# Antibody Fv variants against a DUF86 domain-containing protein

The target was a DUF86 domain-containing protein from Eubacteriales.

Target sequence: MDEKLAFQIRQISKYYERLKGIAQTSREDYVNNSILQGATERYLQLCIESCINVGNRLISMLQVDQQFEAPKTYADVFRELEKHRITQDLEPAMIEIAKFRNRLVHVYWDISPEVVYNIIHNNLEDINRYLKQIALYVTDNNL

Starting Fv, with heavy (H:) and light (L:) chains each numbered sequentially: VH: QITLKESGPTLVKPTQTLTLTCTFSGFSLDTFATAVSWIRQPPGKALEWLASIWYLLGNDYNPSLKSRLTVTKDTSKNQVVLTMTNMDPVDTATYYCARDFNGTFDYWGQGTLVTVSS VL: DIQMTQSPSSLSTSVGDRVTITCRASQDISDYLAWYQQKPGKAPKLLIYDADLLQSGVASRFSGSGSGTDFTFTISSLQPEDVATYFCQQDYGNRWTFGQGTKLEIK

In silico complex, binder last:
């Protein structure tokens, strides 16, 4: 397997598992723990960035044999993957996740702990589905 | 509760092949970020990573030892097996297996001292 | 290989003192750094991961800081049970290396 792909797949899985562990924390305990909130926001940012990086790496490796449009935004990465059937039934979910990552990085006001808590309870499974589809594609195509 | 335990011979002769088994419980190799890794420590010396075996992402080996190392797994038994060929007295060390969470070793076995001498 | 260099190699200090150990990487490793404690005859124990995050069940007197190439491990108030060897480990990429360790003793 390509070393850069393997690294990014492991990063998605690492942060997904750490976020899944944090999701076992009660809402009350989470919203009253600023250190845990900070770690969660960073793990979520890094997890989403790794999802984007895997997608970009795949597009780069495959564009010799396939006609990919060069992604101009993070959302474009997920559109190209689904267009080429590397992922299925994930484009809208992953685009929303990429929009949230942009708020974590580029916006200076505090993100509500309740919003982050809801994301780790309601949206992590979309990341896990993305991870599984990518890993299967990479394995099945000997990449 | 996560536990790991190393088992195998404690004395081998030079040129022999070492085979160690790691038996673990409290987790499974069913996520992409989790591996079982082998790390050794010669007496009084630094730790040295040997190998990692992942769920589906293949195996990683320390490049300086790669030709001598093989790791395999039996996920139904929660076991990982390290094989190291052509043992030499400089390979005398305590051998650990550990749960590897993408390069961070958060749970360790107690270790087993392997002595290589004639 | 990414070389991890610890300083000092040994340290002798008194109960209640602040202890500082440093670790330098031969290249930028971001915050992909862990700190371990190893007591004589025992397996290593993870204390700190991602440079500054405390592993579950680890006492709050332990802390870490740094990013890039320079990292610091601190014990805010040394306790008798903290006599051990401490070492850093980088988890950047897929080839993991350890510092040579710092022996901590009580005088």
């Amino acid at each position: 397997m390509d070393e850069k792909l393997a690294f990014q797949i492991r990063q998605i899985s690492k942060y997904y598992e750490r976020l899944k562990g944090i999701a076992q924390t009660s809402r009350e305990d989470y919203v009253n723990n600023s250190i845990l909130q900070g770690a969660t926001e960073r793990y979520l940012q890094l997890c989403i960035e790794s999802c984007i990086n895997v997608g970009n790496r795949l597009i780069s490796m495959l564009q010799v044999d396939q006609q990919f449009e060069a992604p101009k935004t993070y959302a474009d990465v997920f559109r190209e993957l689904e267009k080429h059937r590397i992922t299925q039934d994930l484009e809208p979910a992953m685009i929303e996740i990429a929009k949230f990552r942009n708020r974590l990085v580029h916006v200076y006001w505090d993100i509500s702990p309740e919003v982050v808590y809801n994301i780790i309870h309601n949206n992590l499974e979309d990341i896990n589905r993305y991870l599984k589809q990518i890993a299967l594609y990479v394995t099945d195509n000997n990449l | 509760q996560i536990t790991l335990k190393e088992s195998g011979p404690t004395l081998v002769k030079p040129t022999q092949t070492l085979t160690l088994t790691c038996t673990f419980s409290g987790f499974s190799l069913d996520t992409f970020a989790t591996a079982v890794s082998w790390i050794r420590q010669p007496p009084g010396k630094a730790l040295e990573w040997l190998a990692s075996i992942w769920y589906l992402l293949g195996n990683d080996y320390n490049p300086s030892l790669k030709s001598r190392l093989t790791v395999t797994k039996d996920t139904s038994k929660n076991q990982v097996v390290l094989t190291m060929t052509n043992m030499d007295p400089v390979d005398t060390a305590t051998y650990y297996c550990a749960r590897d969470f993408n390069g961070t070793f958060d749970y360790w076995g107690q270790g087993t001292l392997v002595t290589v001498s004639s | 290989d990414i070389q991890m260099t610890q300083s000092p190699s040994s340290l002798s200090t008194s109960v209640g003192d602040r202890v500082t150990i440093t670790c330098r990487a031969s290249q930028d490793i971001s915050d992909y750094l862990a700190w371990y404690q190893q007591k004589p005859g025992k397996a290593p124990k993870l204390l700190i991961y991602d440079a500054d995050l405390l592993q579950s069940g680890v006492a709050s007197r332990f802390s870490g800081s740094g990013s890039g190439t320079d990292f610091t491990f601190t014990i805010s108030s040394l306790q008798p049970e903290d006599v051990a060897t401490y070492f850093c480990q980088q988890d950047y990429g897929n080839r993991w290396t350890f510092g040579q360790g710092t022996k901590l003793e009580i005088k």

All structures and binding outcomes were computed predictions, not measurements.

## 1. H:Trp54Tyr

In the starting design, H:Trp54 of CDR-H2 lay against target Arg10. Replacing it with tyrosine was predicted to be harmful, and the parent sequence was kept. The candidate had no reliable modelled placement. The broad indole ring may have supported the arginine side chain better than a smaller phenol could.

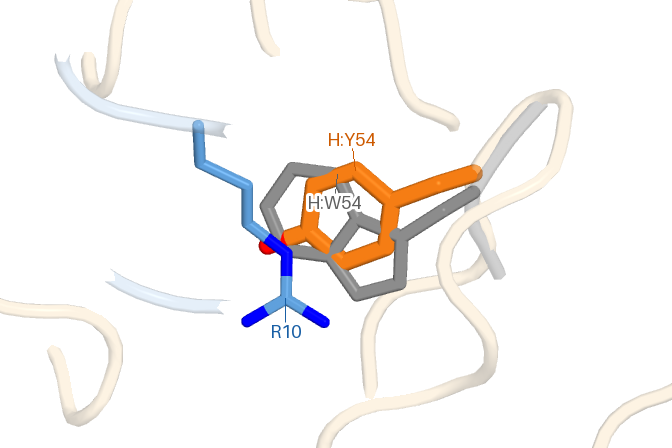
H:Trp54Tyr beside target Arg10, with the old side chain in gray, the new one in orange and the target residue in blue. Only one of the repeated predictions is pictured each time, with dashes for its possible hydrogen bonds; only those that persist from model to model count as bonds in the text.

## 2. L:Tyr32His

L:Tyr32, in CDR-L1, formed a hydrogen bond with target Gln11. With histidine there, the modelled interface improved greatly, and this candidate became the parent sequence. The histidine only grazed target Gln11 and Tyr15. A smaller polar ring may have fitted more easily, but the contacts did not explain so large a gain.

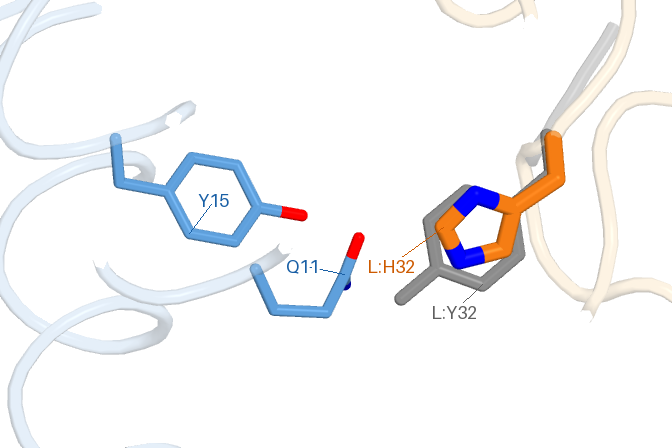
L:Tyr32His with target Gln11 and Tyr15.

## 3. H:Thr31Glu + H:Phe32Trp + H:Leu57His

In CDR-H1, H:Thr31 lightly touched target Ser13 and Glu17, while H:Phe32 rested on target Ile9, Leu131 and Ala135 and made a backbone hydrogen bond to Ser13. H:Leu57 of CDR-H2 covered target Met1, Ile9 and Arg10.

The predicted effect was strongly negative, and the edits were dropped. No dependable binding arrangement emerged. A negative charge near target Glu17, an oversized ring or added polarity on a hydrophobic patch could each have contributed.

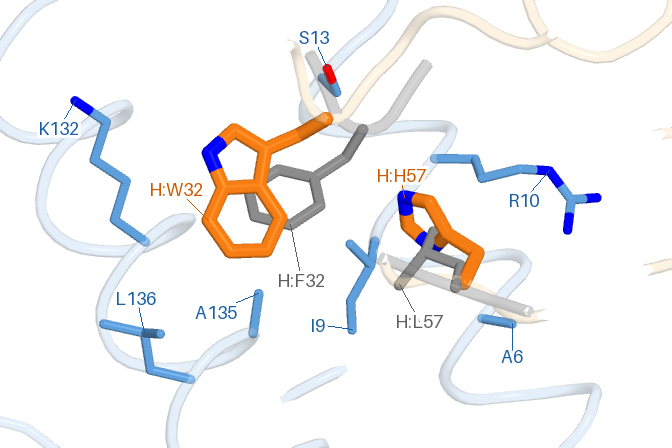
H:Phe32Trp and H:Leu57His overlaid on the parent pose, near target Ile9, Arg10, Ser13 and Ala135.

## 4. L:Asp50Arg

L:Asp50, in CDR-L2, formed a salt bridge with target Lys14. Reversing its charge was predicted to diminish binding sharply, so aspartate stayed. The candidate could not be placed with confidence, plausibly because arginine removed the ion pair and brought two positive charges together.

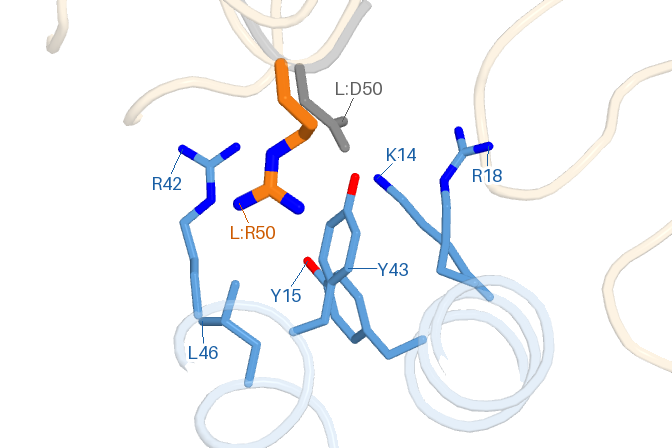
L:Asp50Arg overlaid on the parent pose, among target Lys14, Arg18, Arg42 and Tyr43.

## 5. L:Asp50Tyr

The same partner of target Lys14 was next exchanged for an uncharged aromatic residue. The modelled interface deteriorated severely, leaving the parent sequence unchanged. Again there was no trustworthy pose. Since tyrosine carries no positive charge, loss of the carboxylate offered a common explanation for both results, although both replacements also added bulk.

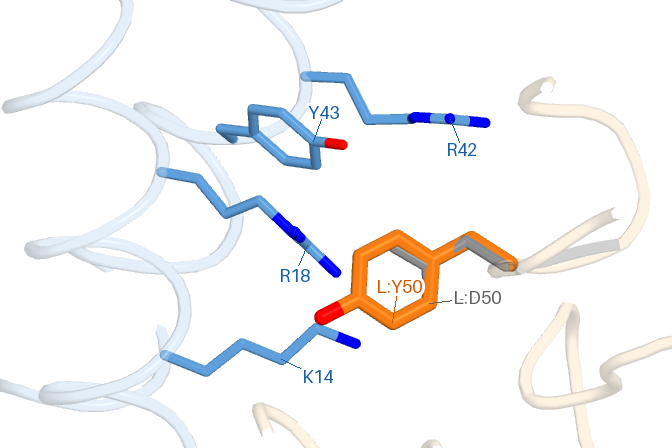
L:Asp50Tyr superimposed on the parent pose, with target Lys14, Arg18, Arg42 and Tyr43.

## 6. H:Trp54Val + L:Asp50Asn + L:Leu53Phe

Before these edits, H:Trp54 contacted target Arg10, L:Asp50 paired with target Lys14, and L:Leu53 of CDR-L2 leaned on target Tyr43. The combination was predicted to be very harmful and was set aside. Its binding geometry remained uncertain. Losing both the indole and the negative charge was a plausible cause, given the earlier single edits, but the three contributions could not be separated.

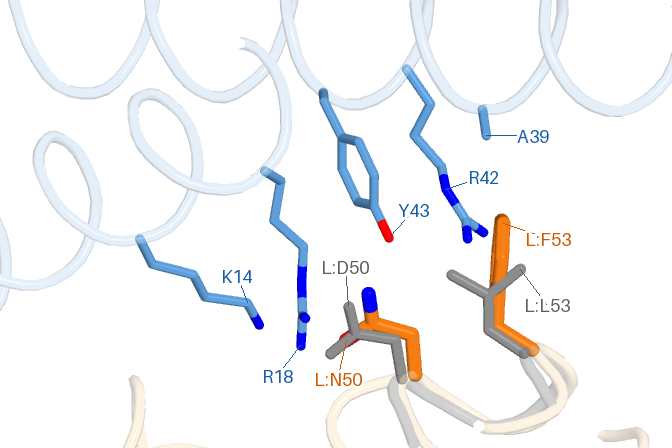
L:Asp50Asn and L:Leu53Phe laid onto the parent pose, near target Lys14, Arg18, Ala39 and Tyr43.

## 7. H:Phe32Tyr

This edit added a hydroxyl to the ring that sat on target Ile9, Leu131 and Ala135. It was predicted to be harmless but offered no advantage, so the parent sequence stood. Tyrosine preserved that packing and the backbone hydrogen bond to target Ser13, suggesting room for the hydroxyl but little use for it. Contacts elsewhere shifted around target Arg10 and Lys14.

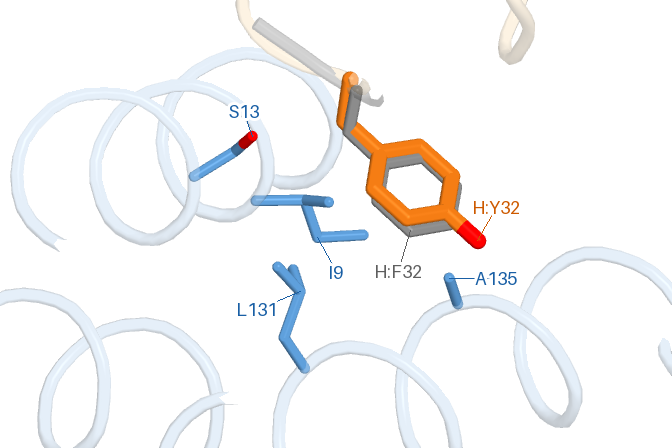
H:Phe32Tyr with target Ile9, Ser13, Leu131 and Ala135.

## 8. H:Leu57Phe

H:Leu57 was nestled against target Met1, Ile9 and Arg10. Phenylalanine was predicted to diminish binding and was not retained. The ring contacted target Met1, Ile9 and Ala135, and packing on Arg10 gave way to a backbone hydrogen bond. H:Asn102 lost its hydrogen bond to that arginine, although new polar contacts appeared elsewhere. Leucine's branched shape may have suited this surface better than a flat ring.

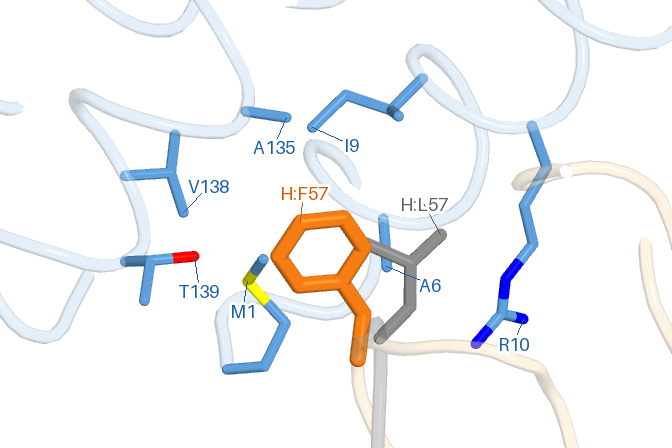
H:Leu57Phe near target Met1, Ile9, Arg10 and Ala135.

## 9. L:Asn94Asp

L:Asn94, in CDR-L3, made only glancing contact with target Glu3 and Arg10. Aspartate had a strongly negative predicted effect and was discarded. No convincing complex was obtained. Because the two side chains are almost the same size, repulsion from target Glu3 seemed likelier than crowding.

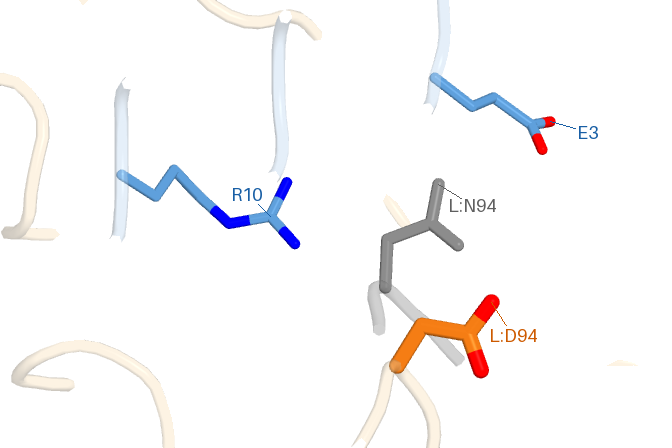
L:Asn94Asp with target Glu3 and Arg10.

## 10. L:Gly93Asn

The neighbouring L:Gly93 made a backbone hydrogen bond to target Arg10. The modelled interface improved with asparagine, which entered the parent sequence. The new residue merely brushed target Phe7, but the backbones of H:Leu56, H:Leu57 and H:Gly58 now formed hydrogen bonds to target Arg10. This engagement of CDR-H2 may have outweighed the loss of other contacts with the arginine and of H:Phe32 packing against target Ile9.

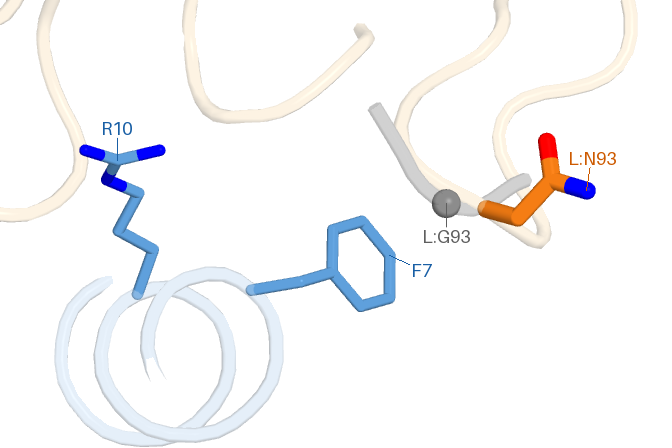
L:Gly93Asn with target Phe7 and Arg10.

## 11. H:Ala35Gly

H:Ala35, in CDR-H1, had no persistent contact with the target. Removing its methyl group was predicted to boost binding, and the edit was carried forward. Glycine made no lasting contact either. However, H:Asn102 gained hydrogen bonds to target Arg10 and the backbone of target Phe7, and L:Trp96 settled against that phenylalanine, while the CDR-H2 backbone bonds to the arginine disappeared. The benefit was probably indirect, through extra room or flexibility for nearby loops.

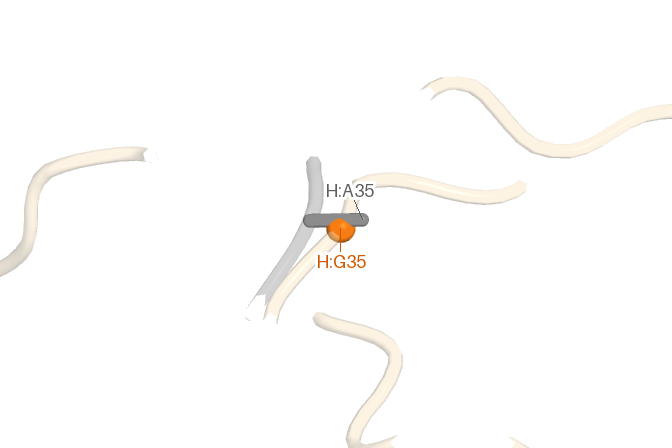
H:Ala35Gly, with no target residue near enough to be drawn.

## 12. H:Trp54Leu + L:Asp31Ile + L:Leu53Arg

H:Trp54 still lay against target Arg10, L:Asp31 of CDR-L1 formed a salt bridge with target Arg42, and L:Leu53 touched target Tyr43. Together the edits were predicted to diminish binding greatly, and none was kept. The candidate lacked a well-defined pose. Removing an acid and adding a base near a positively charged surface may have compounded the loss of the indole, though no single cause was isolated.

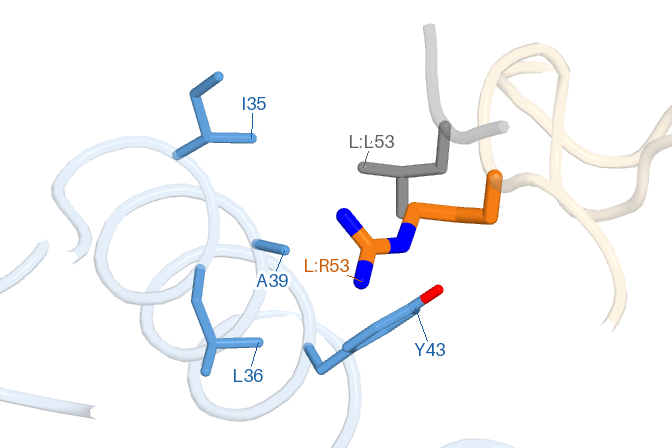
L:Leu53Arg with target Ile35, Leu36, Ala39 and Tyr43.

## 13. H:Phe32Ile + H:Asp60Phe + H:Asn102Thr

H:Phe32 rested on target Leu131 and Ala135. H:Asp60, in CDR-H2, paired with target Arg10 but lay near the like-charged Glu3. H:Asn102, in CDR-H3, pressed against target Phe7 and Arg10 within a hydrogen-bond network reaching Arg10, Gln11, Lys14 and the Phe7 backbone.

The predicted effect was negative, so the parent sequence was retained. H:Ile32 contacted target Ser13, Leu131 and Ala135, H:Phe60 met target Ala6, and H:Thr102 touched only target Lys14. New polar contacts from the light chain apparently did not offset the lost salt bridge and hydrogen bonds.

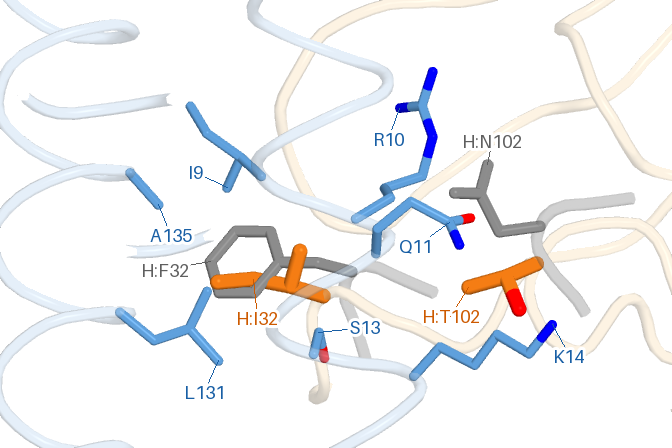
H:Asn102Thr and H:Phe32Ile near target Arg10, Ser13, Lys14, Leu131 and Ala135.

## 14. H:Phe32Ile + H:Asn102Thr + L:Leu53Met

Two of those edits were repeated alongside a change at L:Leu53, which lay on target Tyr43. As before, H:Phe32 contacted target Leu131 and Ala135, and H:Asn102 engaged target Phe7, Arg10, Gln11 and Lys14.

This set was predicted to be helpful and became the parent sequence. H:Ile32 fitted against target Arg10, Ser13 and Leu131. H:Thr102 contacted target Arg10 and Lys14, keeping a backbone hydrogen bond to the latter. L:Met53 reached target Ala39, while L:Asp50 gained packing against target Tyr43. The contrast with candidate 13 could have reflected the flexible methionine, the retention of H:Asp60, or both. The salt bridge from H:Asp60 was absent in both candidates, so it could not explain the difference.

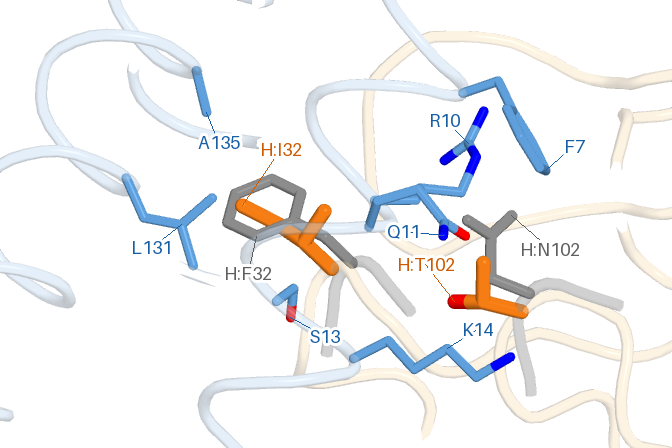
H:Asn102Thr and H:Phe32Ile among target Phe7, Arg10, Ser13, Lys14 and Leu131.

## 15. H:Thr102Val

H:Thr102 sat against target Arg10 and Lys14, with a backbone hydrogen bond to the lysine. Valine left predicted binding essentially unchanged, and threonine stayed. The new side chain contacted target Phe7, Arg10 and Lys14 without that bond. H:Asp60 regained its salt bridge, while H:Ala33 lost its packing on target Lys14. A compact, branched shape seemed to matter more here than the hydroxyl.

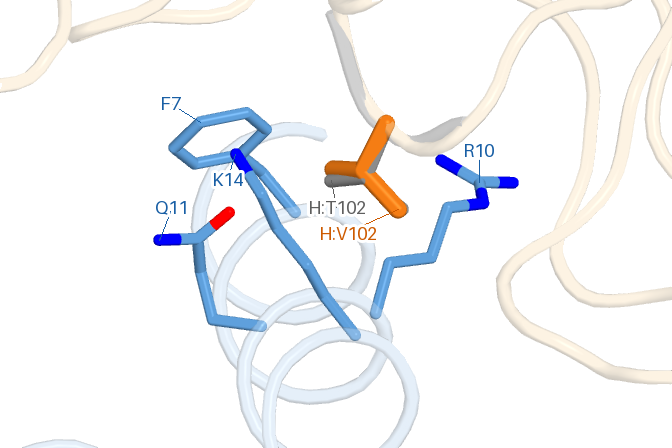
H:Thr102Val with target Phe7, Arg10, Gln11 and Lys14.

## Resulting design and target preferences

Candidate 14 was the best overall, with a confidently modelled interface and predicted binding far better than at the start. It carried H:Phe32Ile + H:Ala35Gly + H:Asn102Thr + L:Tyr32His + L:Leu53Met + L:Gly93Asn.

Final sequence: VH: QITLKESGPTLVKPTQTLTLTCTFSGFSLDTIATGVSWIRQPPGKALEWLASIWYLLGNDYNPSLKSRLTVTKDTSKNQVVLTMTNMDPVDTATYYCARDFTGTFDYWGQGTLVTVSS VL: DIQMTQSPSSLSTSVGDRVTITCRASQDISDHLAWYQQKPGKAPKLLIYDADMLQSGVASRFSGSGSGTDFTFTISSLQPEDVATYFCQQDYNNRWTFGQGTKLEIK

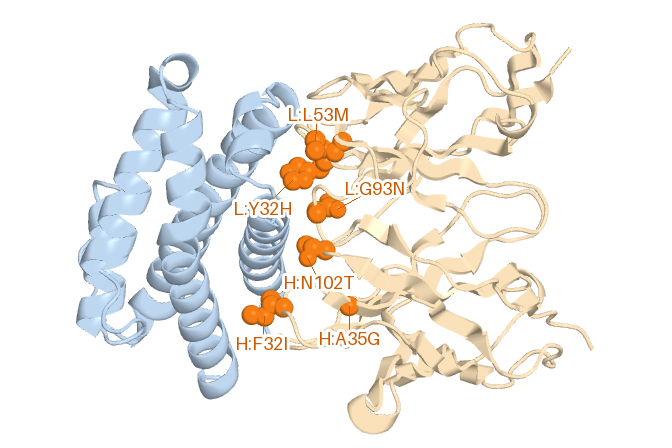
The whole final complex, with the target in pale blue, the binder in pale orange and side chains differing from the start as orange spheres.

The predictions favored a binder that met this largely helical, basic site with light-chain acids and heavy-chain packing. L:Asp50 paired with target Lys14 and Arg18, L:Asp91 with target Lys14, and L:Asp31 and L:Asp52 with target Arg42. Large aromatic rings lay along the long charged side chains, H:Trp54 on target Arg10 and H:Phe101 on target Lys14, Glu17 and Arg18. Medium-sized hydrophobic residues covered the nonpolar patch, H:Leu57 on target Met1, Ile9 and Val138, and H:Ile32 on target Leu131.

The models also preferred L:His32, L:Asn93 and H:Gly35 despite their scant direct contact, and accepted either H:Thr102 or H:Val102 in the final background. They disfavored replacing L:Asp50, shrinking H:Trp54, putting a ring in place of H:Leu57, and turning L:Asn94 into an acid beside target Glu3.